# Reshaping a minibinder against TusD

The target was tRNA 2-thiouridine synthesizing protein D (TusD), a sulfur-relay protein, from Cellvibrionaceae.

Target sequence: MLFSLVINSGPHSLHGGTSYNALQYAQALVRNQHKIHRLFFYGDGVYNLNAQAITPQGEFDLAAAWSTFINENNIDSVVCIAAAARRGVLDESESKRHNKAAPNLLGNSELSGLGQLIEAAATSDRVITFG

Starting 76-residue binder: GLESLRLGFDPDNESDVKRHTKAFDKAIKEGDIPKAIDVLTIAYTLALEKGKKDPKEDPKFQKFLNKRASKIDELQ

Backbone model:
């Protein structure tokens, strides 16, 4: 089946974290031979793809796990450009456009608008929202 | 709800655009963001099913979508 996932929560929580649950769900979809059409990171979910985020020693590095998962499975990963901008998550183009020092979006994802979520909802068999 | 939107969505048809815009604006006024997204999703689905062009490649459809998607983002 074709799935798209919407992740609205950031990479923090010690127990039952919503973004961690989303990653586990996505990994299970691939193991069960389903396809992921799109991951859409919205609201606080954009923080999952901040390459500059520091994971304290002894905690699970969820951003690294997302990056590995996206790369290994060649997944179309989209971060909401407006939500990202408000939260300081920028690609090279947005960093330059706003005169910021450097980009910090993980290179395996791209900024785009809410229209990518709406396309995913129209195209996918299932849309699962976390957070 | 949104049953009246099933008639179709052609971005060149003023009646279709008015109907979907009215439903979208009502959802926004009510603060119902999920319903506002559903209105846009229905329009996208109908454009895929009944349209001659891929909505991704249709400038009028993209203008309709992006204006309202930006409104949702403004409120979040």
């Amino acid at each position: 089946m074709l799935f798209s996932l919407v992740i609205n929560s950031g990479p923090h929580s010690l127990h039952g974290g919503t973004s961690y649950n989303a990653l586990q769900y996505a990994q299970a979809l691939v193991r069960n031979q389903h396809k992921i059409h799109r991951l859409f990171f919205y609201g606080d979910g954009v923080y999952n793809l901040n390459a500059q985020a520091i994971t304290p020693q002894g905690e699970f590095d969820l951003a690294a796990a997302w990056s590995t998962f996206i790369n290994e499975n060649n997944i179309d990963s989209v971060v909401c450009i407006a939500a990202a901008a408000r939260r300081g998550v920028l690609d090279e183009s947005e960093s330059k456009r706003h005169n910021k020092a450097a980009p910090n979006l993980l290179g395996n994802s791209e900024l785009s608008g809410l229209g990518q979520l709406i396309e995913a909802a129209a195209t996918s068999d299932r849309v699962i929202t976390f957070g | 709800g949104l049953e009246s939107l099933r008639l179709g969505f052609d971005p060149d048809n003023e009646s279709d655009v008015k109907r979907h815009t009215k439903a979208f604006d009502k959802a926004i006024k009510e603060g119902d963001i999920p319903k506002a997204i559903d209105v846009l999703t229905i329009a996208y689905t109908l454009a895929l099913e009944k349209g001659k062009k891929d909505p991704k490649e249709d400038p009028k459809f993209q203008k309709f979508l992006n204006k309202r998607a930006s409104k949702i983002d403004e409120l979040q």

The binder sat with helices 3 and 4 against a largely nonpolar helical patch. From helix 3, Leu40 lay on the target's Ile118, Thr41 on its Ala121, and Tyr44 across its Ile118, Glu119 and Ala122, while Lys56 reached that glutamate from a loop. From helix 4, Leu65 covered the target's Gly115 and Ile118, and Ala69 and Ile72 met its Leu114. The binder's Asp73 and Gln76 engaged the target's Tyr42 and made backbone hydrogen bonds to its Arg86, with Asp73 also touching Ala82.

All structures and effects on binding here were computed, not measured. Each trial swapped residues in the incumbent, the best binder up to that point.

## Trial 1

For the leucine 48 to lysine variant, predicted affinity stayed about level. The helix 3 leucine had only grazed the target's Ala122 and Thr123, whereas lysine hydrogen-bonded to Thr123. At the rim, competition from water may leave such a bond worth little. The swap was dropped.

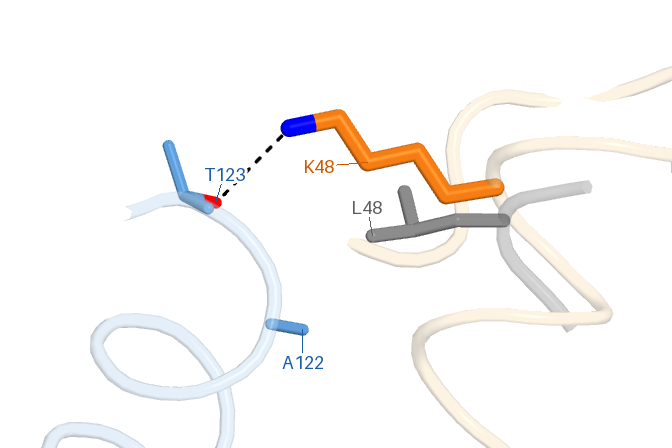
Leucine 48 to lysine beside the target's Ala122 and Thr123, with the old side chain gray, the new one orange and target residues blue. Dashes in these pictures mark polar contacts in a single prediction; the description keeps to bonds found in a majority of the models.

## Trial 2

The model gave essentially unaltered binding for aspartate 16 to glutamate. Neither side chain made lasting contact with the target from helix 2, and the charge was conserved. Aspartate stayed.

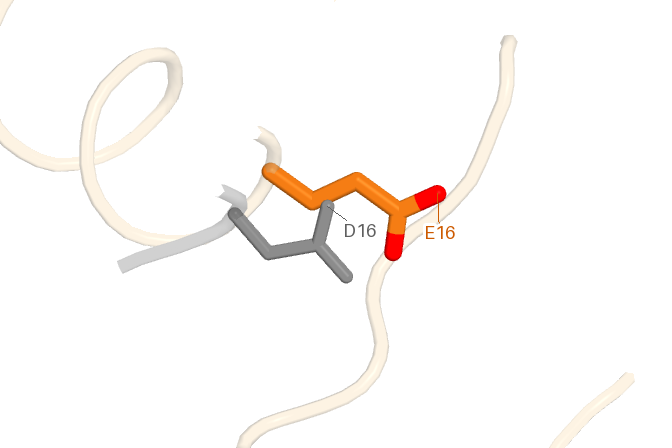
Aspartate 16 to glutamate, with no target residue near enough to draw.

## Trial 3

Together, alanine 69 to leucine, aspartate 73 to glutamate and glutamine 76 to leucine were predicted to weaken binding greatly. The variant had no reliable placement and was discarded. Leucine might have crowded the target's Leu114, and the other swaps altered the polar groups beside its Tyr42, but their effects could not be separated.

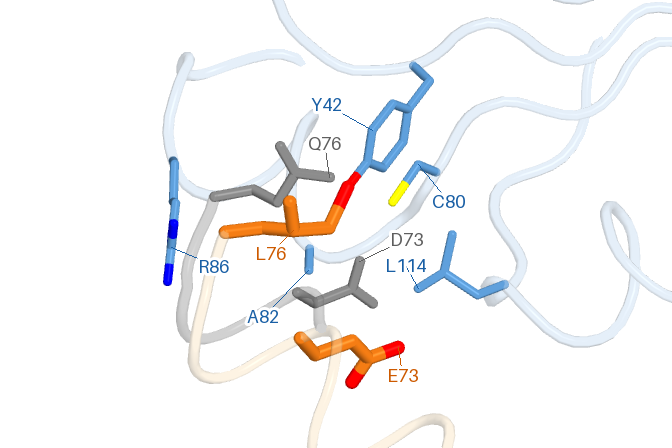
Aspartate 73 to glutamate and glutamine 76 to leucine near the target's Tyr42, Ala82 and Arg86.

## Trial 4

With tyrosine 44 to arginine, lysine 56 to leucine and alanine 69 to leucine, predicted affinity fell steeply. No convincing complex emerged, and the incumbent stood. The set removed both the ring lying over the target's Ile118 and the positive charge beside its Glu119. Leucine 69 recurred, but again in company, so its share was unknown.

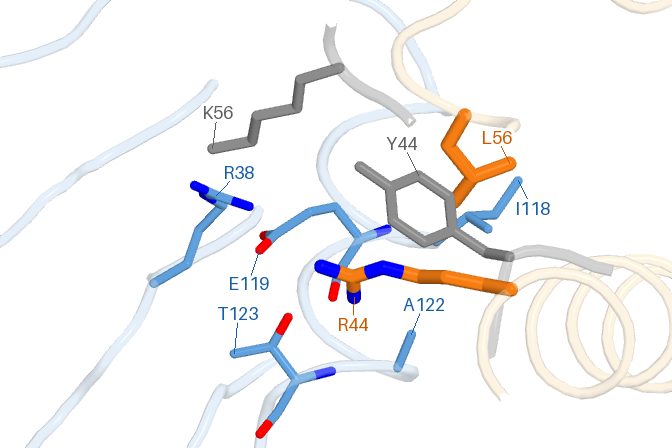
Tyrosine 44 to arginine and lysine 56 to leucine, overlaid on the incumbent's pose near the target's Ile118, Glu119 and Ala122.

## Trial 5

Modelled binding was much the same for alanine 47 to methionine. Although this position lay on helix 3, even the longer side chain found no steady partner on the target. The swap was not kept.

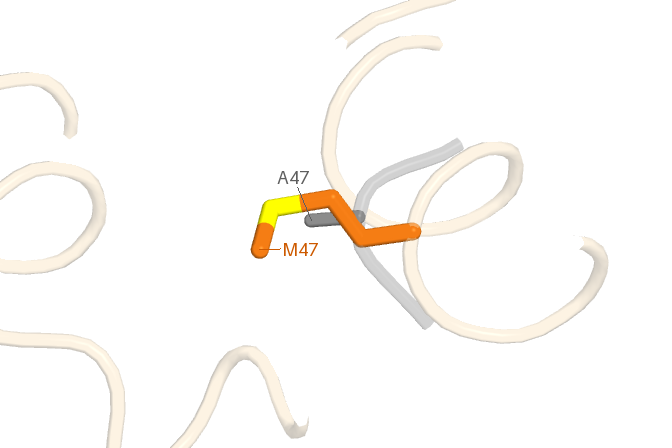
Alanine 47 to methionine, with no target residue within drawing range.

## Trial 6

Leucine 48 to tryptophan was predicted to weaken binding severely. Light contact with the target's Ala122 and Thr123 gave way to an uncertain pose. Since flexible lysine had been tolerated, the broad, rigid indole was probably too much for this edge. Leucine remained.

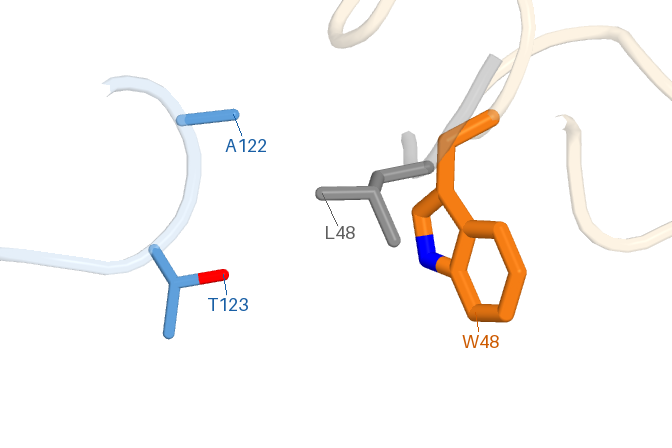
Leucine 48 to tryptophan beside the target's Ala122 and Thr123.

## Trial 7

For threonine 41 to phenylalanine, predicted affinity fell. Threonine had rested on the target's Ala121, and the variant could not be docked with confidence. An alanine lets a neighboring helix approach closely, and a phenyl ring may have prevented that. Threonine was retained.

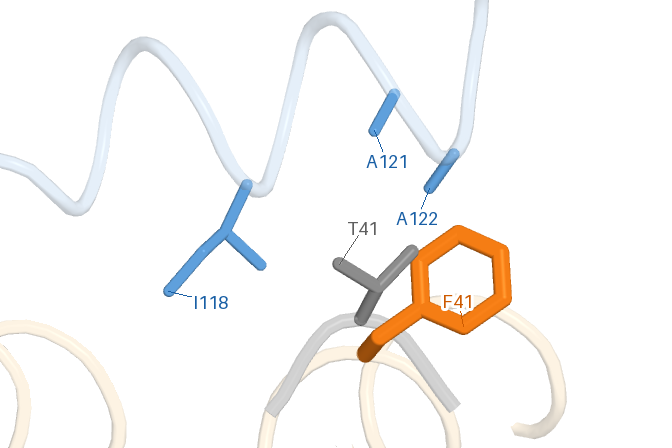
Threonine 41 to phenylalanine near the target's Ile118, Ala121 and Ala122.

## Trial 8

The model showed badly impaired binding for leucine 65 to phenylalanine. Leucine had fitted over the target's Gly115 and Ile118, but the aromatic variant found no dependable pose and was dropped. Both residues are hydrophobic, which suggested that shape mattered so close to the target's backbone.

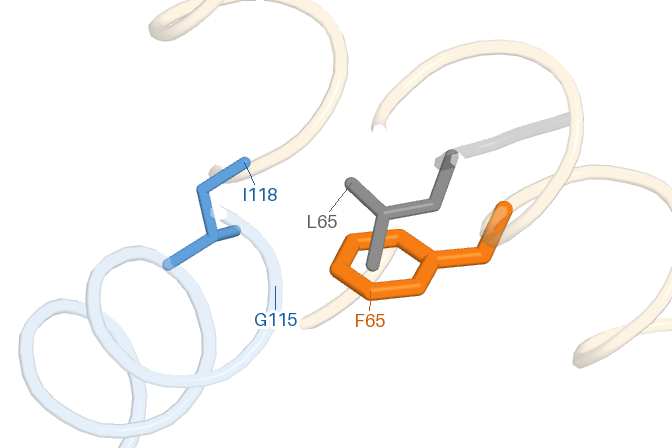
Leucine 65 to phenylalanine against the target's Gly115 and Ile118.

## Trial 9

Threonine 41 to leucine, leucine 65 to arginine and isoleucine 72 to tyrosine were jointly predicted to weaken binding sharply. The original residues had covered the target's Ala121, Ile118 and Leu114. Added bulk, or a charge on that nonpolar surface, could explain why no clear pose survived. None was kept.

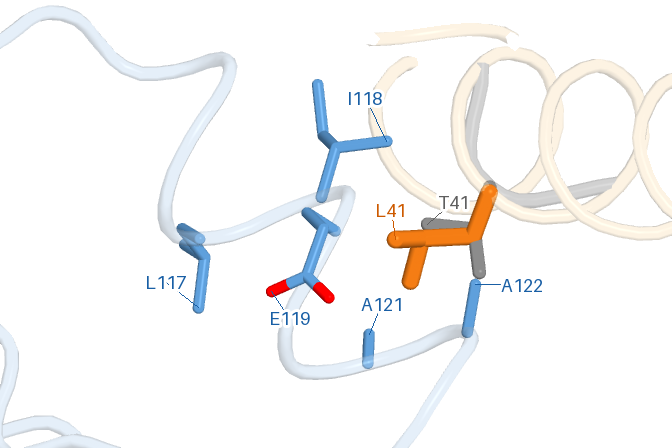
Threonine 41 to leucine, superposed on the incumbent's pose near the target's Ile118, Ala121 and Ala122.

## Trial 10

For threonine 41 to tyrosine, tyrosine 44 to lysine and threonine 45 to glutamate, predicted affinity dropped a long way. The placement became doubtful, and the set was rejected. It put another ring opposite the target's Ala121 and introduced charges where Tyr44 and, faintly, Thr45 had met the target's Ala122. Any of these might have contributed.

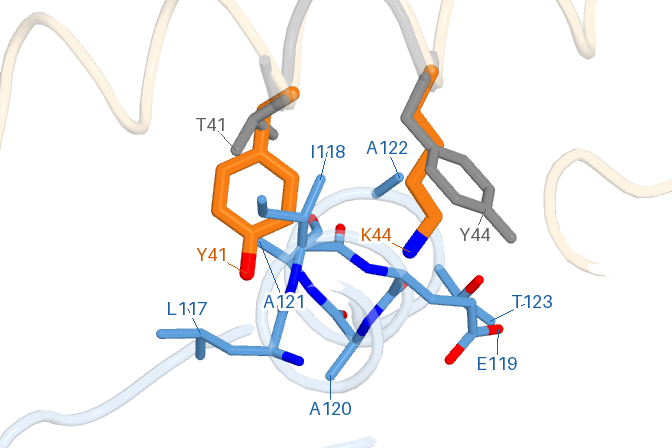
Tyrosine 44 to lysine and threonine 41 to tyrosine, overlaid on the incumbent's pose along the target's Ile118, Glu119, Ala121 and Ala122.

## Trial 11

Modelled binding was impaired by leucine 40 to glutamine, leucine 48 to asparagine and isoleucine 72 to phenylalanine. Glutamine still lay on the target's Ile118, asparagine lost touch with the target, and phenylalanine reached its Tyr42 as well as Leu114.

Elsewhere, the binder's Ile33 and Ile37 picked up the target's Tyr42 and Leu117, respectively, and Gln76 bonded to the backbone of the target's Gly43. However, the binder's Tyr44 and Lys56 left Glu119, and its Asp73 lost the bond to Arg86. The interface seemed to have shifted at a net cost, so the incumbent stood.

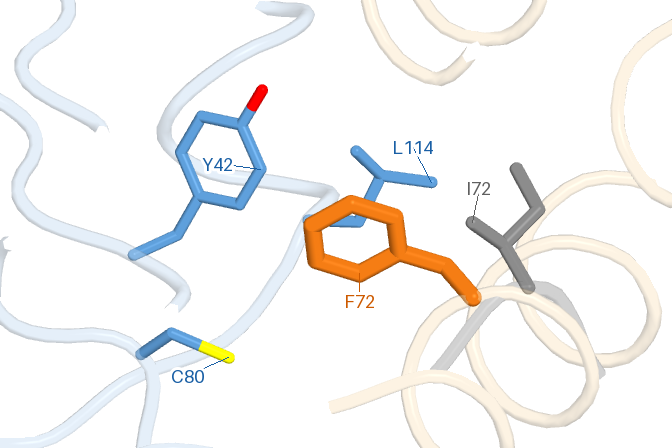
Isoleucine 72 to phenylalanine among the target's Tyr42, Cys80 and Leu114.

## Trial 12

Leucine 40 to glycine, tyrosine 44 to glutamate and glutamate 74 to aspartate were predicted to weaken binding drastically, and no trustworthy complex formed. The first two plausibly uncovered the target's Ile118 and put like charge beside its Glu119. Position 74 had only brushed the target's Arg86. All were discarded.

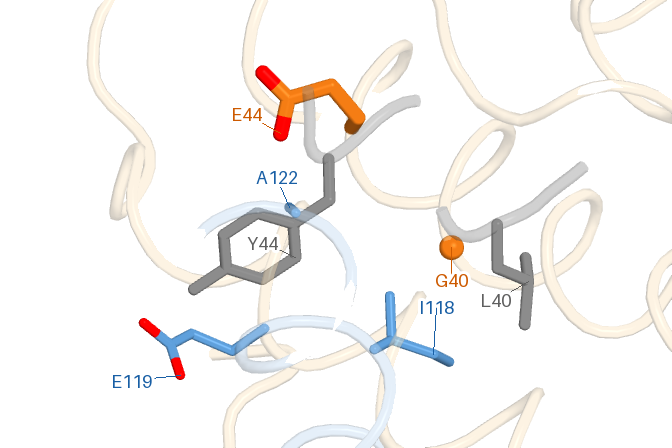
Tyrosine 44 to glutamate and leucine 40 to glycine, superposed on the incumbent's pose by the target's Ile118, Glu119 and Ala122.

## Trial 13

For alanine 69 to threonine, predicted affinity rose markedly. Threonine kept alanine's contact with the target's Leu114, and the binder's Ile37 now met the target's Ile118. A small branched side chain may have filled spare room on helix 4 where leucine was perhaps too long, although the contacts hardly explained so large a gain. This variant became the incumbent.

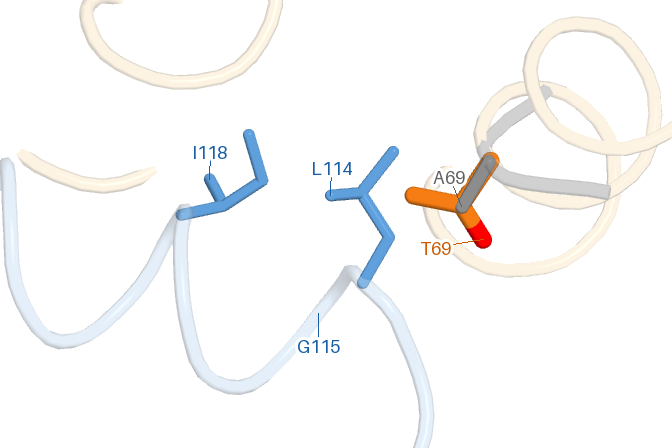
Alanine 69 to threonine near the target's Leu114, Gly115 and Ile118.

## Trial 14

The model left binding about unaltered for glutamate 74 to alanine. In the new incumbent, this helix 4 glutamate had no steady partner, and alanine merely skimmed the target's Arg86. The acid apparently contributed little, and the swap was not adopted.

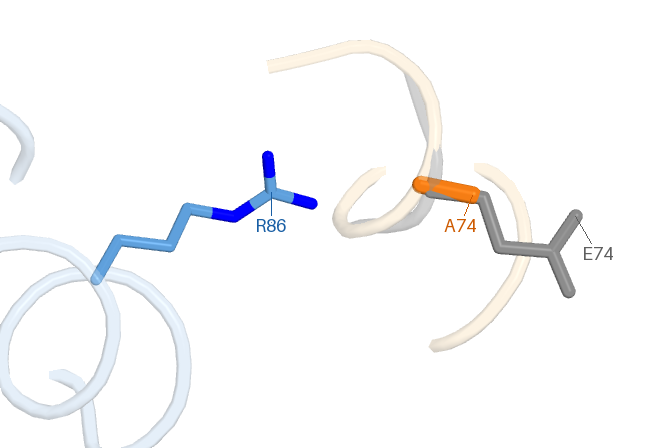
Glutamate 74 to alanine near the target's Arg86.

## Trial 15

Leucine 7 to lysine, glutamate 49 to lysine and glutamate 74 to glutamine were together predicted to strengthen binding. None of the old side chains had held steady contact. Lys7 on helix 1 stayed clear, while Lys49 and Gln74 just touched the target's Ala122 and Arg86, respectively. The binder's Ile37 lost its contact with the target's Ile118.

These contacts did not account for the gain. A more positive binder might suit the region around the target's Glu119, but no single swap could be credited. All three were carried forward.

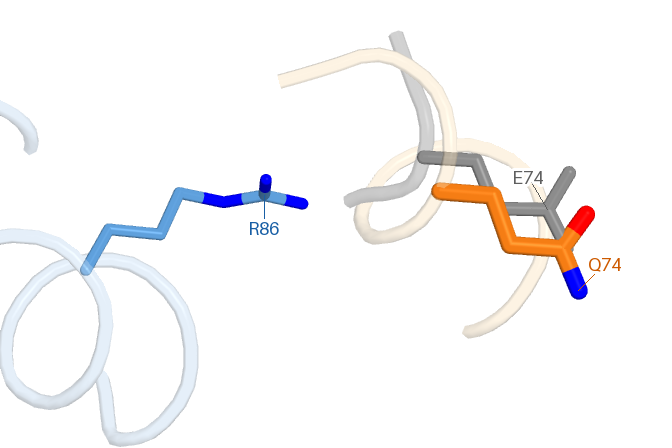
Glutamate 74 to glutamine beside the target's Arg86.

## Trial 16

With threonine 41 to methionine, threonine 45 to valine and leucine 65 to threonine, predicted affinity fell heavily. The pose was unresolved, and the incumbent stayed. Methionine added length against the target's Ala121, valine removed a hydroxyl near its Ala122, and threonine offered less cover for its Ile118. Crowding and lost packing were both possible.

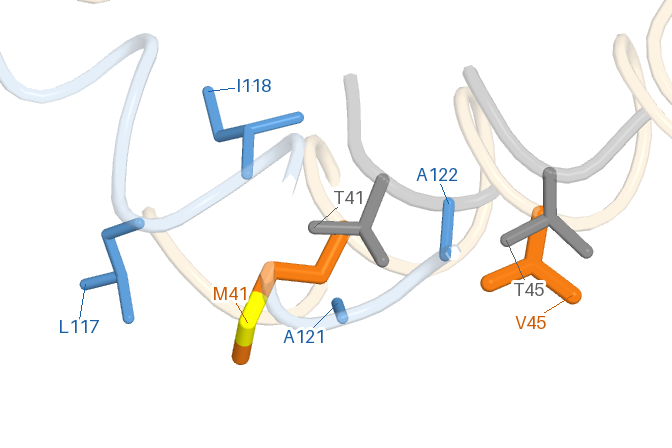
Threonine 41 to methionine and threonine 45 to valine near the target's Ile118, Ala121 and Ala122.

## Trial 17

Modelled binding was greatly impaired by leucine 40 to arginine, threonine 41 to valine and leucine 48 to isoleucine. The incumbent's residues had lain on the target's Ile118, Ala121 and Ala122, respectively, but the variant had no credible placement and was dropped. Arginine on a hydrophobic surface was the obvious suspect, though the subtler swaps were never tested alone.

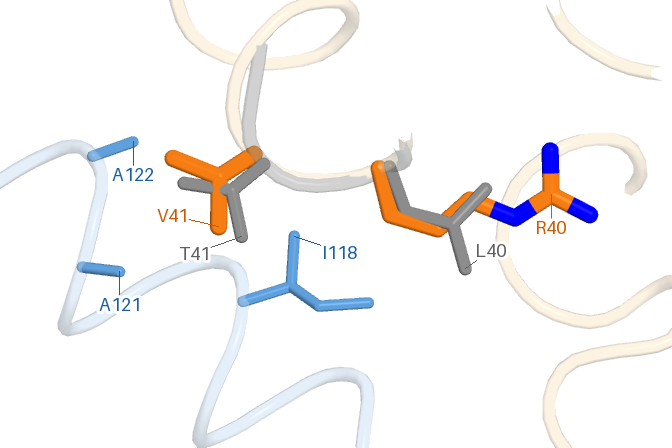
Threonine 41 to valine and leucine 40 to arginine facing the target's Ile118, Ala121 and Ala122.

## What this target wants

The best design came from trial 15 and carried Lys7, Lys49, Thr69 and Gln74. It had a confidently modelled interface and was predicted to bind far better than the start.

Final sequence: GLESLRKGFDPDNESDVKRHTKAFDKAIKEGDIPKAIDVLTIAYTLALKKGKKDPKEDPKFQKFLNKRTSKIDQLQ

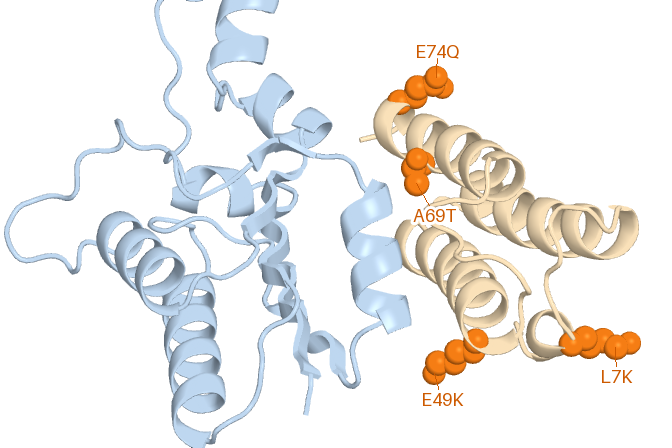
The final complex, with the target pale blue, the binder pale orange and side chains changed from the start as orange spheres.

The predictions favored a close, mostly nonpolar fit along the target's Leu114, Ile118, Ala121 and Ala122. Leucines at binder positions 40 and 65 and the ring of Tyr44 covered Ile118, compact Thr41 faced Ala121, and Leu48 rested on Ala122. The binder's Thr69 and Ile72 met Leu114, with threonine at 69 the only single swap to bring a predicted gain.

Polar partners flanked this patch. In the final model, the binder's Lys56 formed a salt bridge with the target's Glu119, Gln76 hydrogen-bonded to the target's Tyr42, and Asp73 and Gln76 kept their backbone bonds to the target's Arg86.

The predictions argued most directly against large aromatic side chains at binder positions 41, 48 and 65. Charges replacing residues 40, 44 or 65 also fared poorly, though only in combined swaps. They favored preserving the core, adding bulk in small steps and exploring surface charge around the edges.